Q: The target is the transcription elongation factor GreA from Actinomycetota.

Target sequence: MPEVQRLSAAAHARLQAELTDLTGRGRIDIAGRIETARLMGDLSENGDYHAAKEEQGKMAGRILRLTAVLRDCEIIDDDPDEDPDETIVAPGVVVELRFPGASSSTEKLLFGSIEERRDGLDVVSPGSPMGKALEGRAAGDEVVYETDAGEVAVEIVSLGR

Starting minibinder: SDFVEMIIDFLKSYPDYYEDFDPEKMRESFEELVEKDPEFLEELKKAKSPSEKMDIIIKFYEKQRENGELDDDMEDLMLDFILYLMQQ

This is the structural model for those sequences.
Amino acid sequence: MPEVQRLSAAAHARLQAELTDLTGRGRIDIAGRIETARLMGDLSENGDYHAAKEEQGKMAGRILRLTAVLRDCEIIDDDPDEDPDETIVAPGVVVELRFPGASSSTEKLLFGSIEERRDGLDVVSPGSPMGKALEGRAAGDEVVYETDAGEVAVEIVSLGR
Amino acid sequence: SDFVEMIIDFLKSYPDYYEDFDPEKMRESFEELVEKDPEFLEELKKAKSPSEKMDIIIKFYEKQRENGELDDDMEDLMLDFILYLMQQ
């Protein structure tokens, strides 16, 4: 069975808004562009028609993917009463990590699926070795995960949304 | 085919939305489409799970769209039908 994606409430809302826009405004717009191009005559040499059909295909693929993701996802809601000091690694959380050999430098990564991506941050997937080690941990924890080059230990310096 | 009849049943279930669609003309169009790709129905019969069936149907839709075998009404109806099945 395909793995159920776990999404933050923010990412879920963003994906739902995109799906609503594509299935409404987007489909109407592309249908209008195709009809306009068709009225211009010979479709085999009509660049506007071919471009519109290509865009229609990309949009249909995106609609189908969004529908599948949203049907099968689990929403990880923020607890509005949650103490910020009790934040744990979960989808949508920004994780600040200190890697071995770095004196005082850190890196910020966004934990979650590619759908969580924002602010230009690299994403660490929950299914990756690093992601599996990070999920559920708190600031101050040291986690170990395996890479092709051996085990890596990282410190979680801070967490945020 | 059973697959085509499912599409036609879906079409008839939403008569206000598809009031300009002729179910018999759509049936003919989809039966002709399926006849041109006999591997599709065979793969569909062999599928062991609803997930496998859905993957086969989506691939068939994408193949026919890319080949230019779907007119605009067929394309819209088939996309809507696939979305309906995914939400059942």

All structures, and all gains or losses in binding, are computed rather than measured.

In the binder, Tyr61 rests on target Leu64 and Glu75 forms a salt bridge with target Lys53. Would Tyr61Leu/Glu75Gln disrupt binding?

A: Yes, predicted binding suffers, and the variant has no reliable placement. Losing either the aromatic ring or the charge could be responsible.

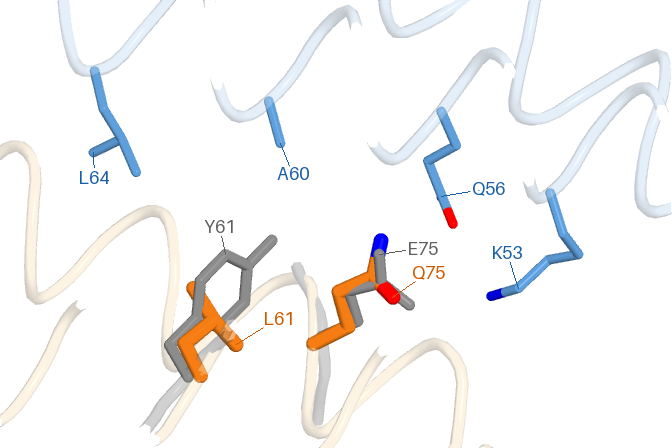
Tyr61Leu/Glu75Gln overlaid on the parent's pose near Lys53 and Leu64, with old side chains gray, new ones orange and target residues blue. Each close-up shows one of several predicted models, with close polar atoms joined by dashes; only those that persist from model to model count as bonds in the text.

Q: Binder Tyr61 covers target Leu64, and binder Asp72 pairs with target Arg38 and Lys53. Does Tyr61Met/Asp72Thr make the association less stable?

A: Yes, it is predicted to be less stable, with an uncertain pose. Threonine cannot form salt bridges and methionine lacks a flat ring, so either may contribute.

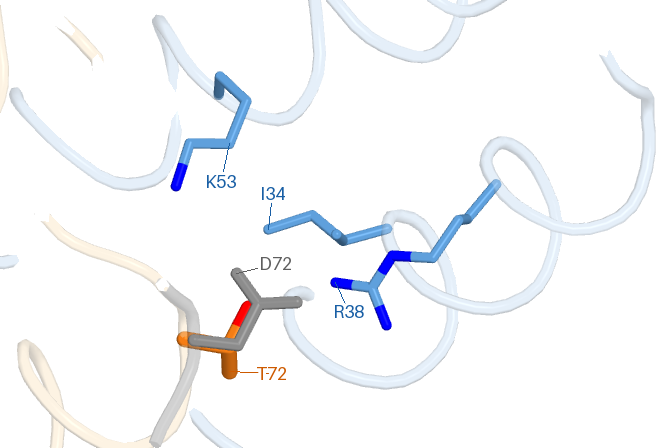
Asp72Thr overlaid on the parent's pose near target Arg38 and Lys53.

Q: Binder Arg65 lies against target Gly57, and binder Leu83 against target Ile63, Leu64 and Thr67. With Arg65Leu/Leu83Tyr, would the complex be more or less stable?

A: Less stable in the prediction, which settles on no clear arrangement. Tyrosine may crowd the patch that leucine fits, though the replacement at 65 could also matter.

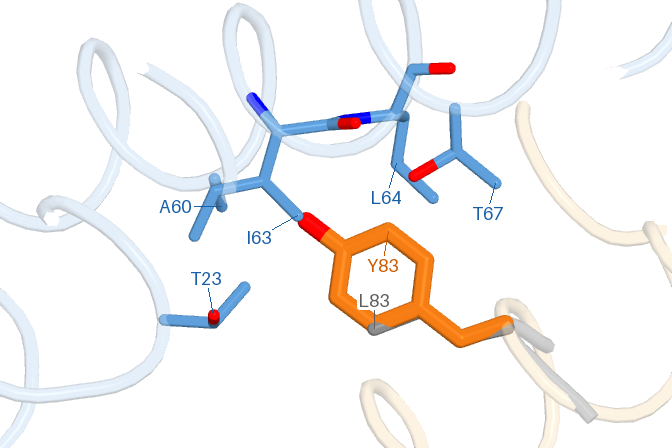
Leu83Tyr overlaid on the parent's pose near target Ile63, Leu64 and Thr67.

Q: Binder Leu79 touches target Leu64, and binder Asp80 pairs with target Arg27. Would binding be better or worse after Leu79His/Asp80Glu?

A: Neither, it should be similar. His79 touches target Leu64 and Ala60, hydrogen-bonding to the latter's backbone, while Glu80 keeps the salt bridge. Elsewhere, binder Ser51, Ile58 and Glu62 reach target Asp72, Leu64 and Arg65, respectively. With no net gain, the parent sequence stays.

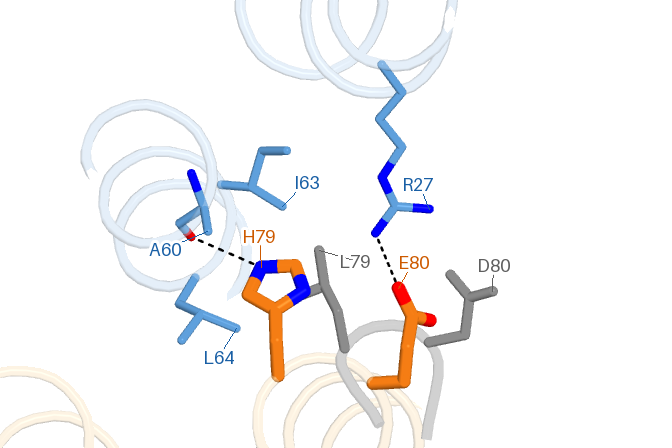
Leu79His/Asp80Glu with target Arg27, Ala60 and Leu64.

Q: Binder Ile82 only grazes target Leu64. Does Ile82Phe make it bind better?

A: No, it is predicted to bind worse, with no dependable pose. Perhaps the ring is too bulky for this spot.

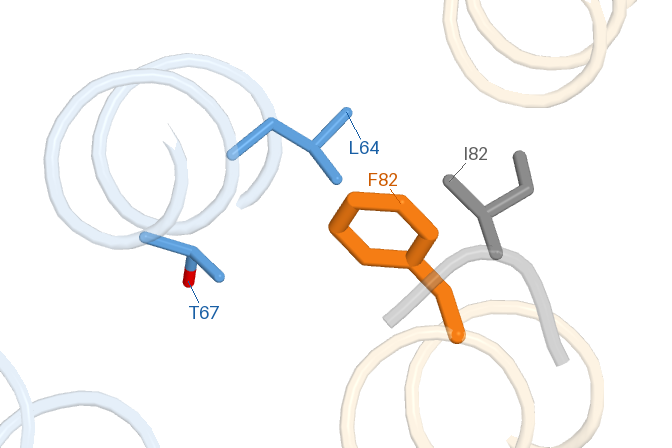
Ile82Phe near target Leu64 and Thr67.

Q: Binder Glu5 has no lasting target contact, and binder Arg65 sits against target Gly57. How is binding affected by Glu5Asp/Arg65Gln?

A: Positively, by prediction, and this becomes the parent sequence. Asp5 stays out of contact, Gln65 still meets Gly57, and binder Leu79 now also touches target Arg27. Removing a positive charge near a basic surface may help, but neither replacement is tried alone.

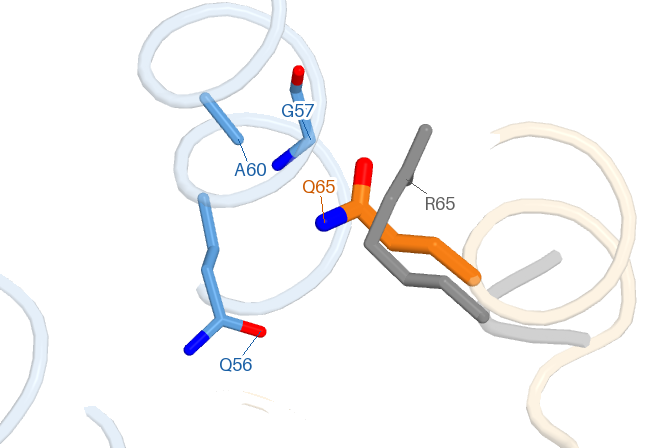
Arg65Gln with target Gln56, Gly57 and Ala60.

Q: Would Gln65Tyr, at that same contact with target Gly57, disrupt binding?

A: Yes, predicted binding falls sharply and the placement becomes unreliable. A rigid ring probably fits poorly so close to the target helix.

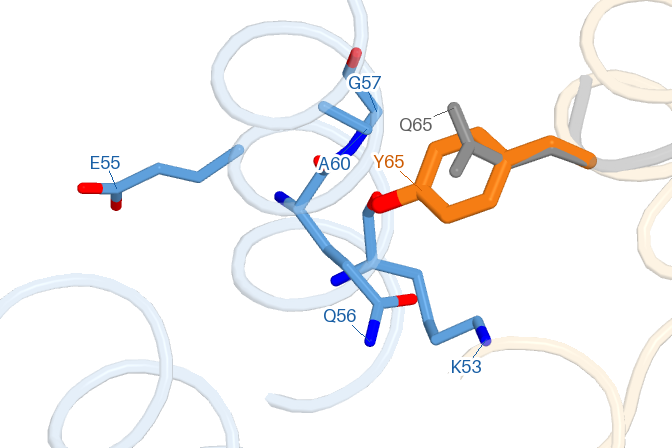
Gln65Tyr overlaid on the parent's pose near target Lys53, Gln56 and Gly57.

Q: Binder Asp80 forms a salt bridge with target Arg27. Does Asp80Gly make the association less stable?

A: Yes, far less stable as modelled, with no clear pose. Glycine removes the charge and may also loosen the binder's helix.

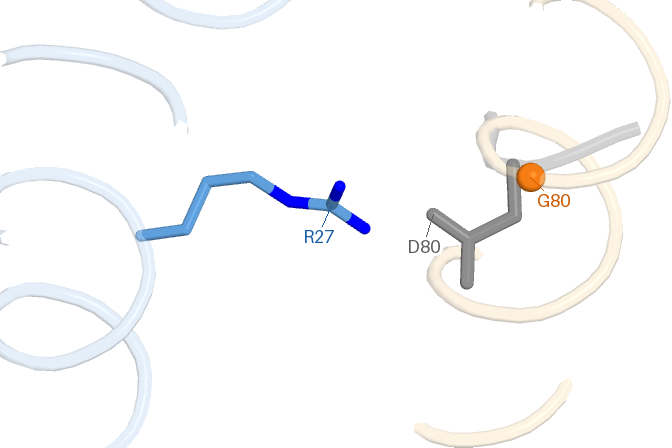
Asp80Gly overlaid on the parent's pose near target Arg27.

Q: Gly68, in a binder loop, makes no steady target contact. With Gly68Asp, would the complex be more or less stable?

A: Much more stable in the prediction, so this is the new parent sequence. Asp68 forms a salt bridge with target Lys53, which likely anchors the loop.

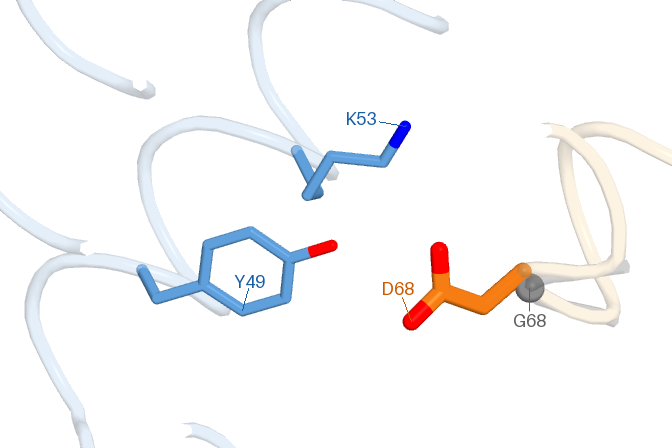
Gly68Asp with target Tyr49 and Lys53.

Q: Binder Gln65 now hydrogen-bonds to target Gln56 and the backbone of Lys53, while binder Asp80 pairs with target Arg27. Would binding be better or worse after Gln65Ala/Asp80Glu?

A: Much worse, the prediction suggests, and the pose is uncertain. Glu80 appears tolerated alongside His79, so suspicion falls on alanine, whose side chain cannot make those hydrogen bonds.

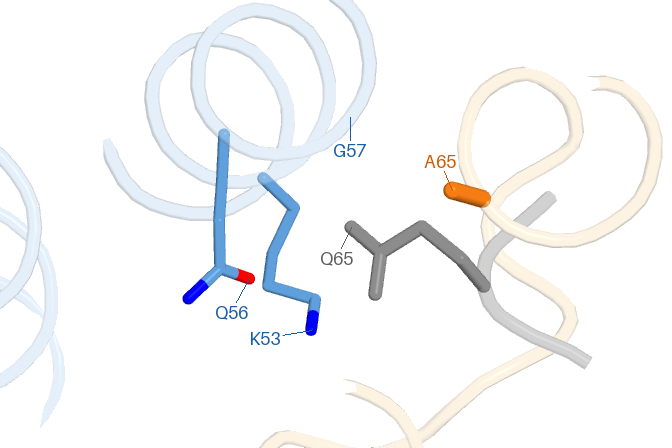
Gln65Ala near target Lys53, Gln56 and Gly57.

Q: Binder Asp68 pairs with target Lys53, and binder Asp76 with target Arg27. Does Asp68Gly/Asp76Asn improve binding?

A: No, predicted binding is far worse. Both salt bridges vanish, and Asn76 hydrogen-bonds to target Gln56 instead. Binder Asp72 picks up Lys53, and binder Leu79 touches target Ala60. Undoing Gly68Asp could explain much of the drop, leaving the cost of Asn76 unclear.

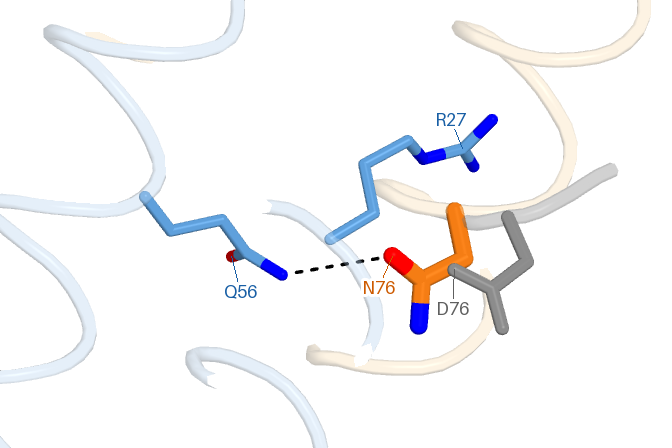
Asp76Asn with target Arg27 and Gln56.

Q: Binder Tyr17 has no steady target contact, while binder Gln65 hydrogen-bonds to target Lys53 and Gln56. How is binding affected by Tyr17Lys/Gln65Asp?

A: Negatively, as computed. Lys17 stays out of contact, Asp65 only brushes target Gly57, and target Lys53 switches from binder Asp68 to Asp72. Aspartate is shorter and cannot donate a hydrogen bond to the backbone, a plausible cause, although Lys17 may contribute.

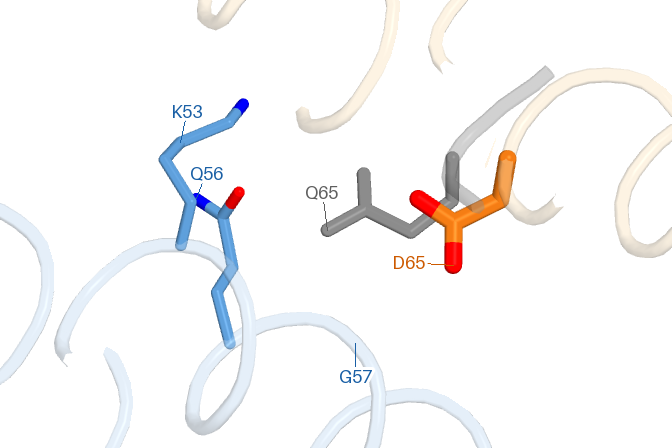
Gln65Asp with target Lys53, Gln56 and Gly57.

Q: Binder Leu79 nestles against target Arg27 and Leu64. Would Leu79Ala disrupt binding?

A: Yes, severely in the prediction, which finds no convincing placement. Alanine probably leaves a gap that leucine, or the earlier histidine, can fill.

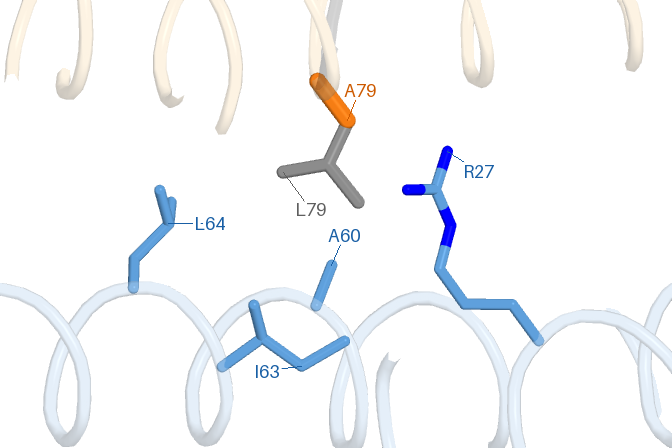
Leu79Ala overlaid on the parent's pose near target Arg27 and Leu64.

Q: Binder Glu62 holds no steady contact with the target. Does Glu62Leu make the association less stable?

A: No, it is predicted to become more stable, and the variant becomes the parent sequence. Leu62 lightly touches target Gly57, Ala60 and Gly61. A nonpolar side chain may suit that shallow surface, though such faint contacts explain the gain only partly.

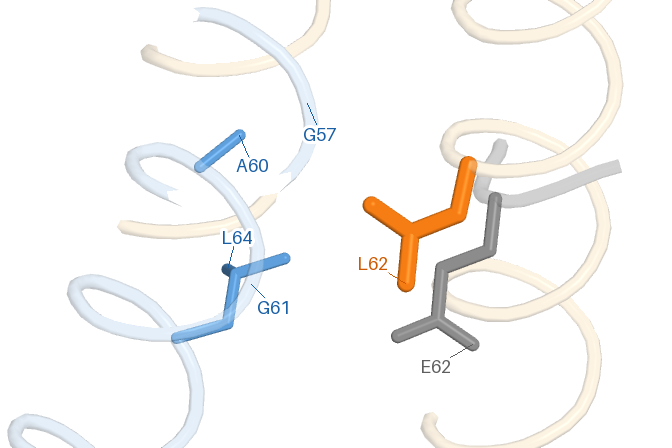
Glu62Leu with target Gly57, Ala60 and Gly61.

Q: Binder Ser51 has no regular partner on the target. With Ser51Asn, would the complex be more or less stable?

A: Less stable, as modelled. Asn51 grazes target Met1, and binder Asp68 stops resting against target Tyr49. These contacts offer no clear mechanism.

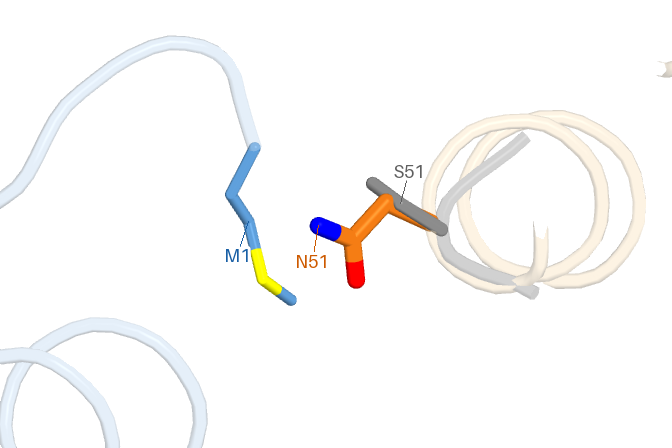
Ser51Asn near target Met1.

Q: Binder Asn67 makes no lasting target contact. Would binding be better or worse after Asn67Glu?

A: Neither, it is expected to be similar, so the parent sequence stays. Glu67 also finds no partner, suggesting that extra negative charge needs to reach a basic residue to help.

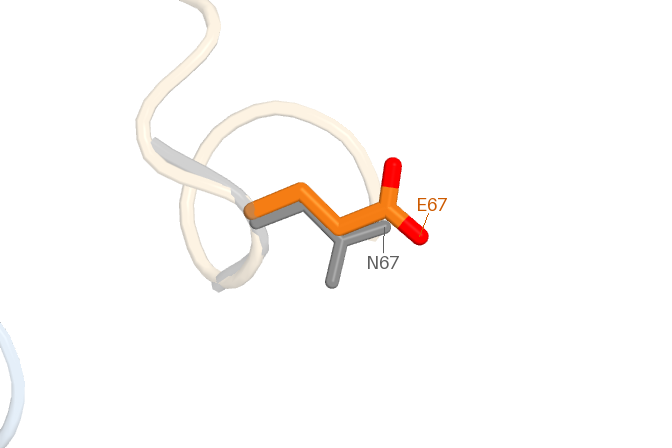
Asn67Glu, with no target residue close enough to draw.

Q: Binder Tyr61 covers target Ala60 and Leu64, and binder Ile82 now sits against Leu64 too. Does Tyr61Arg/Ile82Thr improve binding?

A: No, predicted binding is far worse, without a trustworthy pose. Both replacements bring polar groups to a hydrophobic patch, and either could be costly.

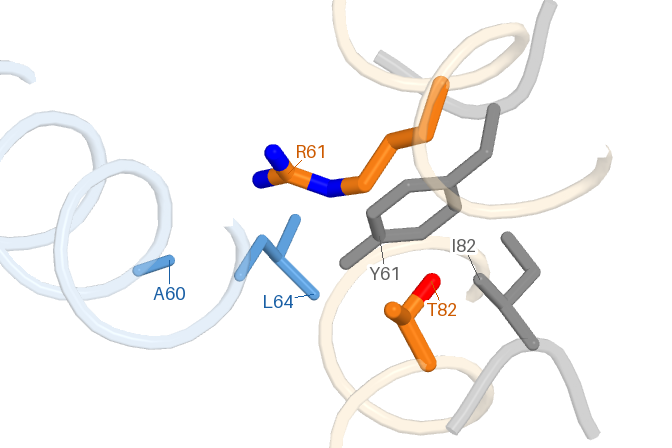
Tyr61Arg/Ile82Thr near target Ala60 and Leu64.

Q: Which design comes out best overall?

A: The one carrying Glu5Asp/Glu62Leu/Arg65Gln/Gly68Asp, which has a confidently modelled interface and is predicted to bind far better than the start.

Final sequence: SDFVDMIIDFLKSYPDYYEDFDPEKMRESFEELVEKDPEFLEELKKAKSPSEKMDIIIKFYLKQQENDELDDDMEDLMLDFILYLMQQ

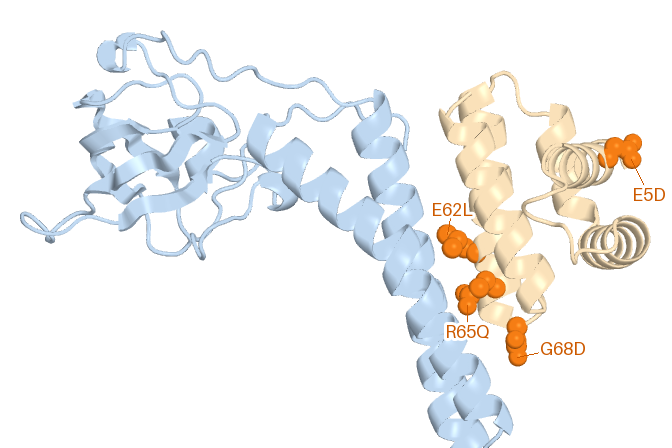
The final complex, with the target pale blue, the binder pale orange and side chains that differ from the start as orange spheres.

Q: What does this target want from a binder?

A: The predictions favor a hydrophobic core flanked by well-placed acids. Binder Ile58, Tyr61, Leu79, Ile82 and Met86 gather around target Leu64, and binder Leu83 covers target Ile63 and Thr67. Met86 also meets target Thr67 and Ala68 and makes a backbone hydrogen bond with Arg71. Leucine is preferred to glutamate nearby at binder position 62.

The binder's acids face basic target residues: Asp68 pairs with Lys53 beside Tyr49, Asp72 with Arg38, and Asp76 and Asp80 with Arg27. At binder position 65, the favored side chain is glutamine, which is neutral and can hydrogen-bond to target Gln56 and the Lys53 backbone.

The predictions argue against shrinking binder Leu79, putting aromatic rings at 65 or 82, placing glycine at 68 or 80, and swapping Ser51 for asparagine. Replacing Tyr61 or Leu83, shortening Gln65 and neutralizing the other interface acids also look unfavorable, though that evidence comes only from paired replacements.